# Mutating a minibinder against an Aliarcobacter butzleri integrase

The target is a site-specific integrase from Aliarcobacter butzleri, possibly a single domain of it.

Target sequence: MKKKKFTKIRENITEVEYQKLLIYLNGKEDLTTNTKNNLRKTFILLFFTGMRVNEVKQLKIKDINIIFEKEELIIVTHKTRKERKLFFSKEAIKQIKKHFVFDDNSKDEDFIITTKGNPLKTPNSSTFIAKVNSFIQEVLGHRYSSHSFRAE

Starting binder: SRARRLYRRGLEVAEEDVESARRLRAELRSDPSEAARLLAGAARLWVVEGDYERMIEVVRLFYEDAQ

In silico complex, binder last:
Amino acid sequence: MKKKKFTKIRENITEVEYQKLLIYLNGKEDLTTNTKNNLRKTFILLFFTGMRVNEVKQLKIKDINIIFEKEELIIVTHKTRKERKLFFSKEAIKQIKKHFVFDDNSKDEDFIITTKGNPLKTPNSSTFIAKVNSFIQEVLGHRYSSHSFRAE
Amino acid sequence: SRARRLYRRGLEVAEEDVESARRLRAELRSDPSEAARLLAGAARLWVVEGDYERMIEVVRLFYEDAQ
């Protein structure tokens, strides 16, 4: 029987655990406002879309607008060089809209995950992924990571 | 359970007013339990950020999950 392999390897984030991440993040006093905003946007997108952290990091305002208008997005997966077509439920879009507030001055080419609030710069990928994973593990434990958001 | 009672109290406070939620949040500062920290954080959504609907959704979710 393969019980231990299936139960231990894939710890899927529940809605309760997702909300714990957001609540603890919101109360974190030793993080900058920009870091908290980056992490909040990332957790929202990971939970409702199943995207990978590196894919979220590459998103721009124009991509968010496409998601809202067409309920789908084509992204290029850099590891396989294949396009991934993502579909978004109306409920997921409703939740993203509820939690994402964009400045009226936002431009199509602006990143949503920024370095020091600069919309033209996005953090180093490995540094950002490590920061995301470190926070998830701090709140939920060492068995969790950004991969825990993806149900496969 | 104690967690479930705390979350129920949060739901009762949500039916009152934001001042009651502020007092609850202050009261919870002395309680080190995870449930108290989560409830205080949820109350902050209303008291500080003005997001009553999200505060309610989160507290209900935690209440239903608690044993």
């Amino acid at each position: 029987m393969k019980k231990k392999k299936f139960t231990k390897i894939r710890e899927n984030i529940t809605e309760v655990e997702y909300q714990k991440l957001l609540i603890y993040l919101n109360g974190k006093e030793d993080l900058t406002t920009n870091t908290k905003n980056n992490l909040r946007k990332t957790f929202i997108l990971l939970f409702f879309t199943g995207m990978r952290v590196n894919e979220v990091k590459q998103l721009k305002i124009k991509d968010i607008n496409i998601i809202f208008e067409k309920e789908e997005l084509i992204i290029v997966t850099h590891k396989t060089r294949k396009e991934r077509k993502l579909f978004f439920s109306k409920e997921a879009i409703k939740q993203i809209k509820k939690h994402f507030v964009f400045d009226d001055n936002s431009k199509d080419e602006d990143f949503i995950i920024t370095t020091k609030g600069n919309p033209l710069k996005t953090p180093n990928s490995s540094t950002f992924i490590a920061k995301v994973n470190s926070f998830i593990q701090e709140v939920l434990g060492h068995r969790y990571s950004s991969h825990s958001f993806r149900a496969e | 359970s104690r967690a479930r009672r705390l979350y129920r109290r949060g739901l009762e406070v949500a039916e009152e007013d934001v001042e009651s939620a502020r007092r609850l949040r202050a009261e919870l500062r002395s309680d080190p339990s995870e449930a108290a920290r989560l409830l205080a954080g949820a109350a902050r959504l209303w008291v500080v950020e003005g997001d009553y609907e999200r505060m309610i959704e989160v507290v209900r979710l935690f209440y239903e999950d608690a044993q």

All structures and effects on binding described here are computed predictions, not measurements.

## 1. F62Y

Binder residue F62, on helix 4, lies against V16, Q19, K20 and I23 of a target helix. The F62Y mutation severely compromises predicted affinity for the target.

The mutant cannot be placed on the target with confidence. Tyrosine adds only a hydroxyl, but a ring enclosed by aliphatic carbon may have neither room nor a hydrogen-bond partner for it. The starting sequence remains the working design.

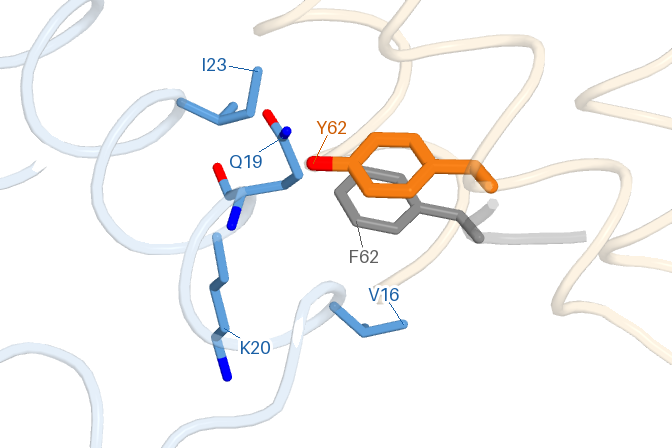
F62Y beside target V16, Q19, K20 and I23, with the old side chain gray, the new one orange and target residues blue. Here and below, any dashes link polar atoms that lie close in one sampled model; the discussion ignores those that don't recur across predictions.

## 2. E34W

On binder helix 3, E34 forms a salt bridge with target K20. The E34W mutant is predicted to engage the target far less strongly than the working design does.

No reliable binding mode emerges. Tryptophan removes the charge that pairs with the lysine and adds a bulky ring, and either could be responsible. E34 stays.

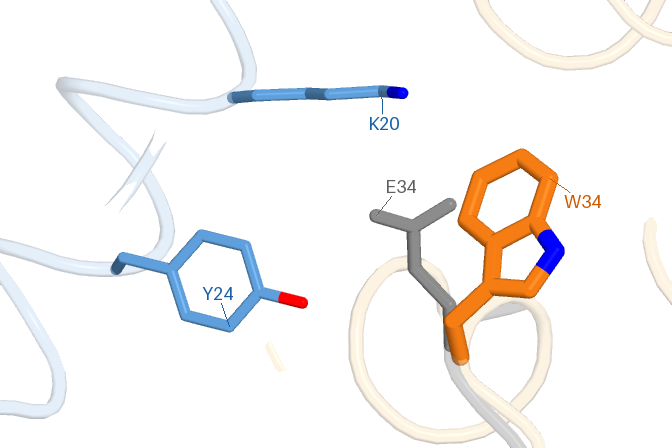
E34W, superimposed on the earlier design's pose, with target K20 and Y24.

## 3. V58L

V58, one turn before F62 on binder helix 4, rests against target Q19. Following V58L, the modelled complex is less stable.

Leucine still contacts Q19 and picks up no new partner. The contacts do not explain the loss, though the longer side chain may fit less neatly between the helices. We keep valine.

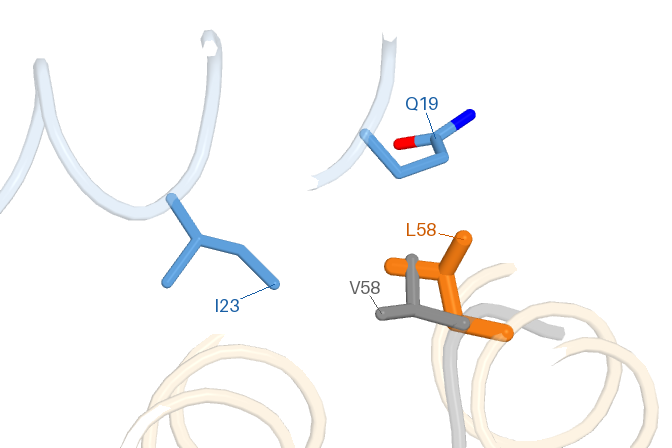
V58L with target Q19 and I23.

## 4. L45M and L61F

Binder L45, on helix 3, has no consistent contact with the target, while L61, on helix 4, sits against target E15 and V16. With L45M and L61F together, the verdict is a badly impaired binder in the prediction.

M45 reaches target I23, but F61 retains only E15 and lets go of V16. A flat, rigid ring may be a poor substitute for leucine against that valine, although the methionine could also be at fault. Neither mutation is kept.

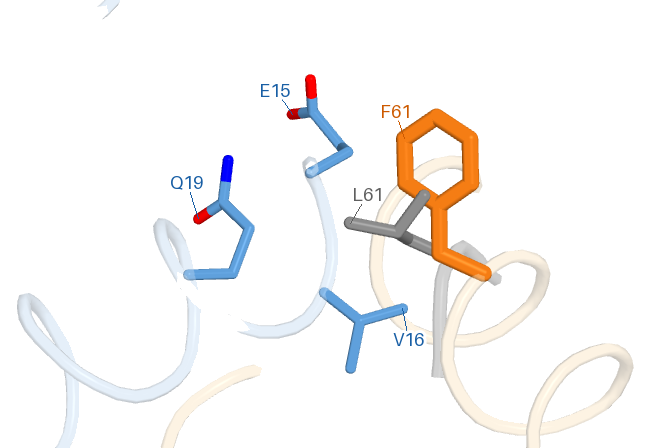
L61F with target E15, V16 and Q19.

## 5. A42P

A42 lies in the middle of binder helix 3 and just grazes target I23. The A42P mutation sharply reduces predicted affinity.

The mutant has no well-defined position on the target. Proline lacks the amide hydrogen needed in mid-helix, so it probably distorts the helix that presents E34 and L38 to the target. The working design is unchanged.

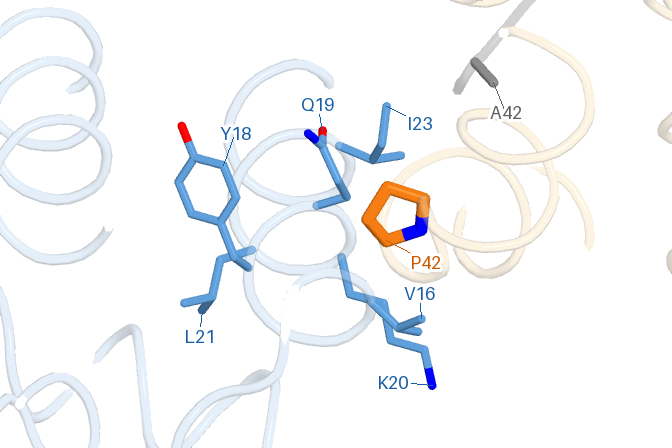
A42P, superimposed on the earlier design's pose, with target residues including Q19, K20 and I23.

## 6. E49L

Binder E49, at the end of helix 3, makes only marginal contact with target N26. The E49L mutant is expected to bind much more weakly than the working design.

Its docking is uncertain, and so faint a contact hardly accounts for that. Perhaps the negative charge matters near this lysine-rich target, or leucine is uncomfortable at an exposed helix end. The glutamate is retained.

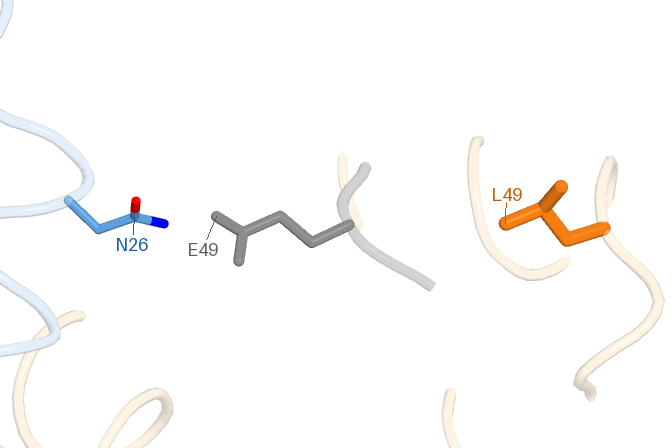
E49L, superimposed on the earlier design's pose, with target N26.

## 7. E57R and F62L

Both positions are on binder helix 4, where E57 has no lasting target contact and F62 covers target V16, Q19, K20 and I23. Following E57R and F62L, the complex is predicted to be far less stable.

No convincing arrangement of the two chains is found. Leucine may underfill the space that phenylalanine occupies, which, together with F62Y, would suggest a site particular about shape. But E57R also reverses a charge near a basic surface, and the effects cannot be separated. Both are dropped.

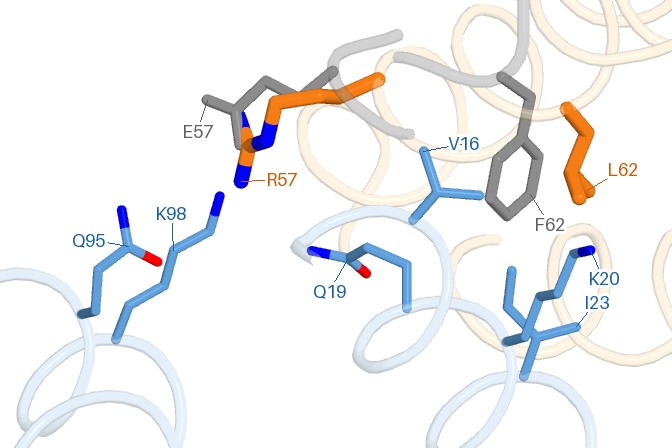
F62L and E57R with target V16, Q19, K20, I23, Q95 and K98.

## 8. A42L and D65E

Binder A42 brushes target I23, and D65, near the end of helix 4, leans on target V16. The mutant carrying A42L and D65E comes out as a much poorer predicted binder.

Again the binding mode is unresolved. Both side chains grow, so leucine could crowd I23 or the longer acid could sit badly against V16. We cannot tell which matters, and the working design stands.

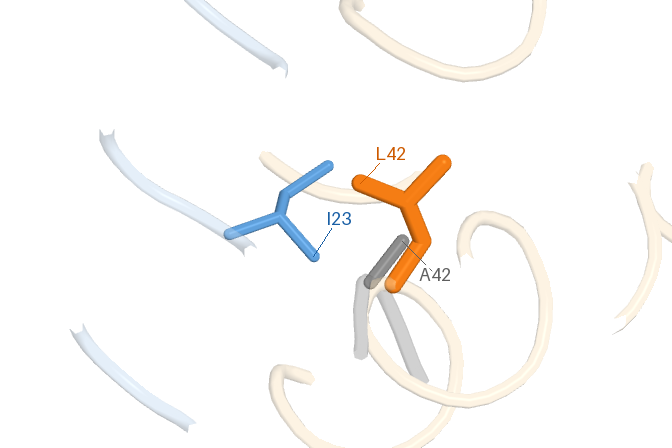
A42L with target I23.

## 9. L38E and E57F

L38, on binder helix 3, nestles among target K20, I23 and Y24, whereas E57 has no regular partner on the target. The L38E and E57F mutations together cause a large drop in computed affinity.

The mutant does not settle into a trustworthy complex. Burying a carboxylate against I23 and Y24 should be costly even with a lysine nearby, making L38E the natural suspect. Still, this mutant and the E57R double mutant both lose E57, so that position may contribute. Neither change goes forward.

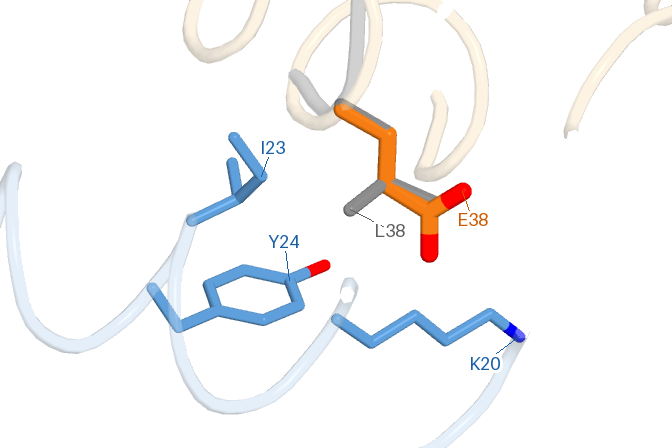
L38E, superimposed on the earlier design's pose, with target K20, I23 and Y24.

## 10. R54Y

R54, early in binder helix 4, lies against H99 on a second target helix. The R54Y mutant is predicted to engage the target more strongly than the working design does.

Y54 keeps the H99 contact, adds packing against Q19 and K98, and hydrogen bonds to Q19. It thus spans both target helices. The ring probably offers a firmer surface than a flexible arginine, and removing a positive charge beside K98 may help too. This mutant becomes the working design.

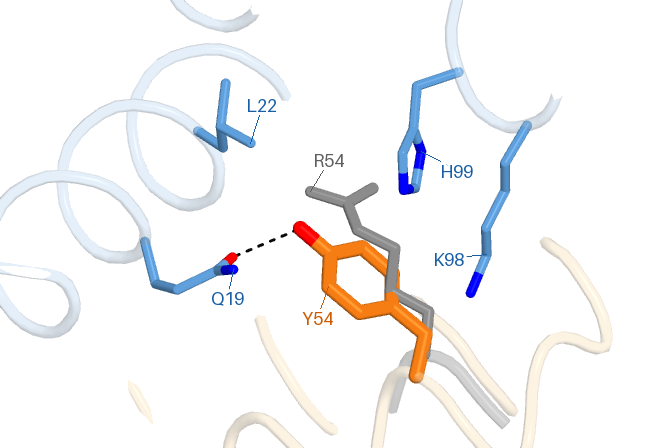
R54Y with target Q19, L22, K98 and H99.

## 11. L61A

In the new working design, binder L61 contacts target Q19 as well as E15 and V16. Following L61A, the modelled complex is much less stable.

Alanine only skims V16, and binder V58 also loses a contact it had been making with target I23. A methyl group seems too short to cover this patch, and its neighbors on helix 4 may sit less snugly as a result. Leucine stays.

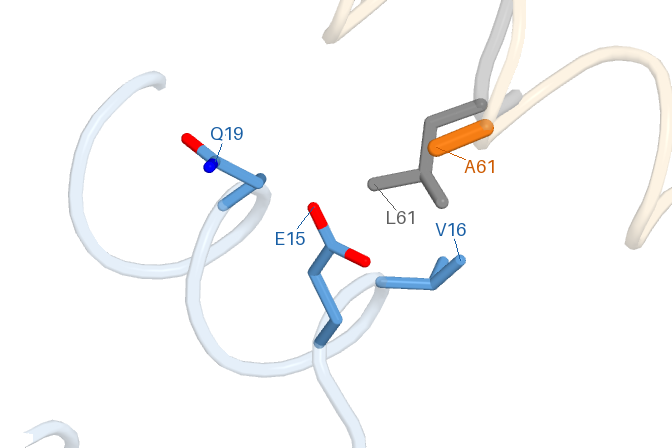
L61A with target E15, V16 and Q19.

## 12. A35P

Binder A35 is near the start of helix 3 and makes no persistent contact with the target. The prediction marks the A35P mutant as an improved binder.

Proline does not engage the target either, and binder L45 and V58 both lose contact with target I23, so the contacts do not explain the gain. Proline is much easier to accommodate at the start of a helix than in the middle, as at position 42, and here it may stiffen the backbone next to E34. A35P joins R54Y in the working design.

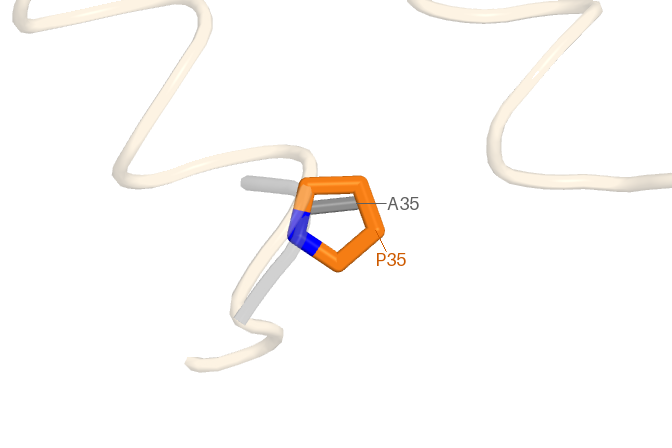
A35P, with no target residue close enough to be drawn.

## 13. R44H

R44, on binder helix 3, hydrogen bonds to target N26 in the starting complex but has only a glancing contact with it in the working design. The R44H mutation leaves predicted affinity about the same.

Histidine has no steady partner on the target, which suggests that the remaining N26 contact is worth little. With no clear gain, the mutation is not adopted.

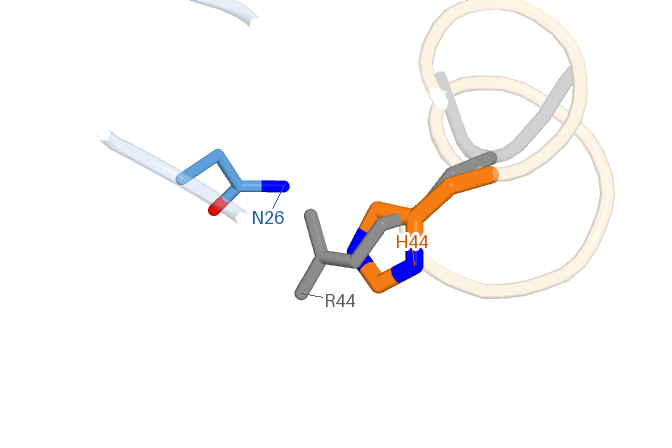
R44H with target N26.

## 14. E34Q

Binder E34 still forms its salt bridge with target K20. The E34Q mutant is expected to hold the target far less strongly than the working design does.

It yields no dependable model of the complex. Glutamine is nearly the same size as glutamate and can still hydrogen bond, but it is neutral. Taken with E34W, this points to the negative charge as the feature that matters, and E34 is kept.

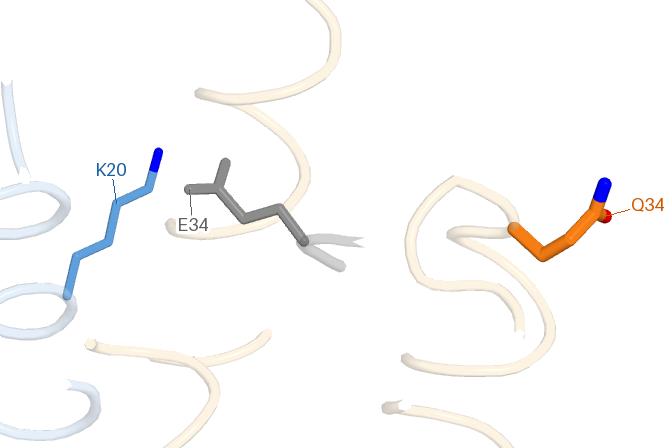
E34Q, superimposed on the earlier design's pose, with target K20.

## 15. R44M and Y52R

Binder R44 is only just in reach of target N26, and Y52, at the start of helix 4, has no stable target contact. Following R44M and Y52R, the predicted complex is more stable.

Neither new side chain holds a contact with the target, so the benefit is presumably indirect, perhaps through helix packing or the redistribution of charge. R44H suggests that simply removing the arginine is not enough, but we cannot apportion credit between M44 and R52. Both enter the working design.

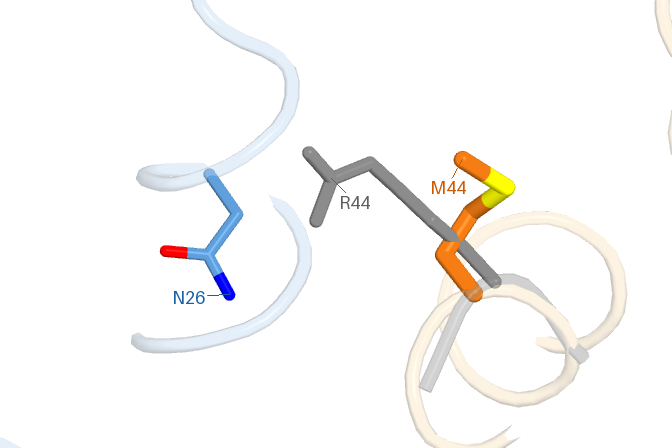
R44M with target N26.

## 16. L61E

Binder L61 continues to cover target E15, V16 and Q19. The L61E mutant is judged a severely impaired binder in the prediction.

Its placement on the target is unreliable. Glutamate would bring a negative charge up to E15 and remove the nonpolar cover from V16. Together with L61A, this suggests a need for hydrophobic bulk here, and the mutation is discarded.

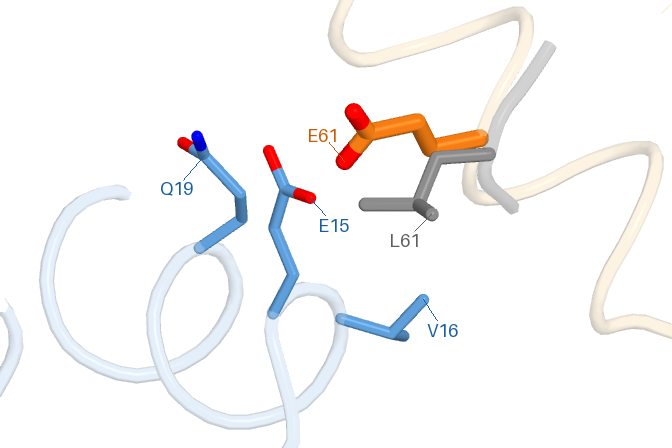
L61E with target E15, V16 and Q19.

## The final design and what the target favors

The best design overall carries A35P, R44M, Y52R and R54Y. It is predicted to bind far better than the starting sequence, with a confidently modelled interface.

Final binder: SRARRLYRRGLEVAEEDVESARRLRAELRSDPSEPARLLAGAAMLWVVEGDREYMIEVVRLFYEDAQ

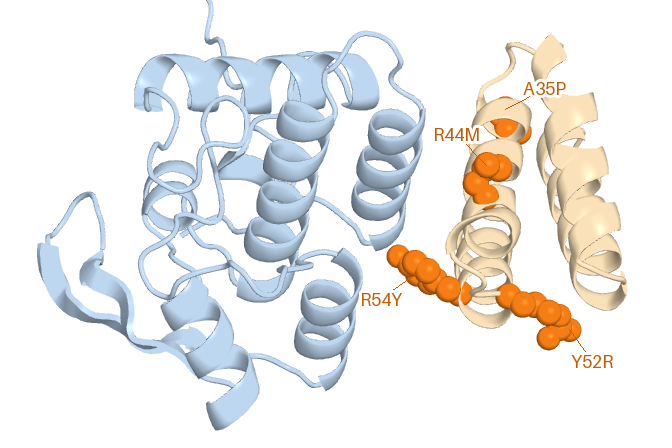
The whole final complex, with the target pale blue, the binder pale orange and the side chains that differ from the start as orange spheres.

The predictions favor a closely fitted nonpolar center against the target helix running from E15 to Y24. Binder L38 meets K20, I23 and Y24, while F62 covers V16, Q19, K20 and I23. Beside them, V58 rests on Q19, and L61 on E15, V16 and Q19. Phenylalanine is preferred to tyrosine at 62, valine to leucine at 58, and leucine to alanine or glutamate at 61. Binder R37 against Y24 and D65 against V16 complete the edges.

Around that center, the models favor acids facing the target's lysines. Binder E34 pairs with K20 and hydrogen bonds to Y24, and in the final complex E49 and the loop residue D51 both form salt bridges with K98, although D51 is untested by mutation. Position 54 suits a tyrosine, which lies against Q19 and K98 and hydrogen bonds to Q19. A contact from position 44 to target N26 appears dispensable.

The predictions argue against removing the acid at 34 or 49, placing proline in the middle of helix 3, and changing the size or polarity of the central side chains. Bulk at 42, charge at 38 and loss of E57 are also suspect, though each appears only in double mutants. Positions outside the contact surface deserve attention as well, since proline at 35 and the M44 and R52 pair improve predicted binding without steady contacts of their own.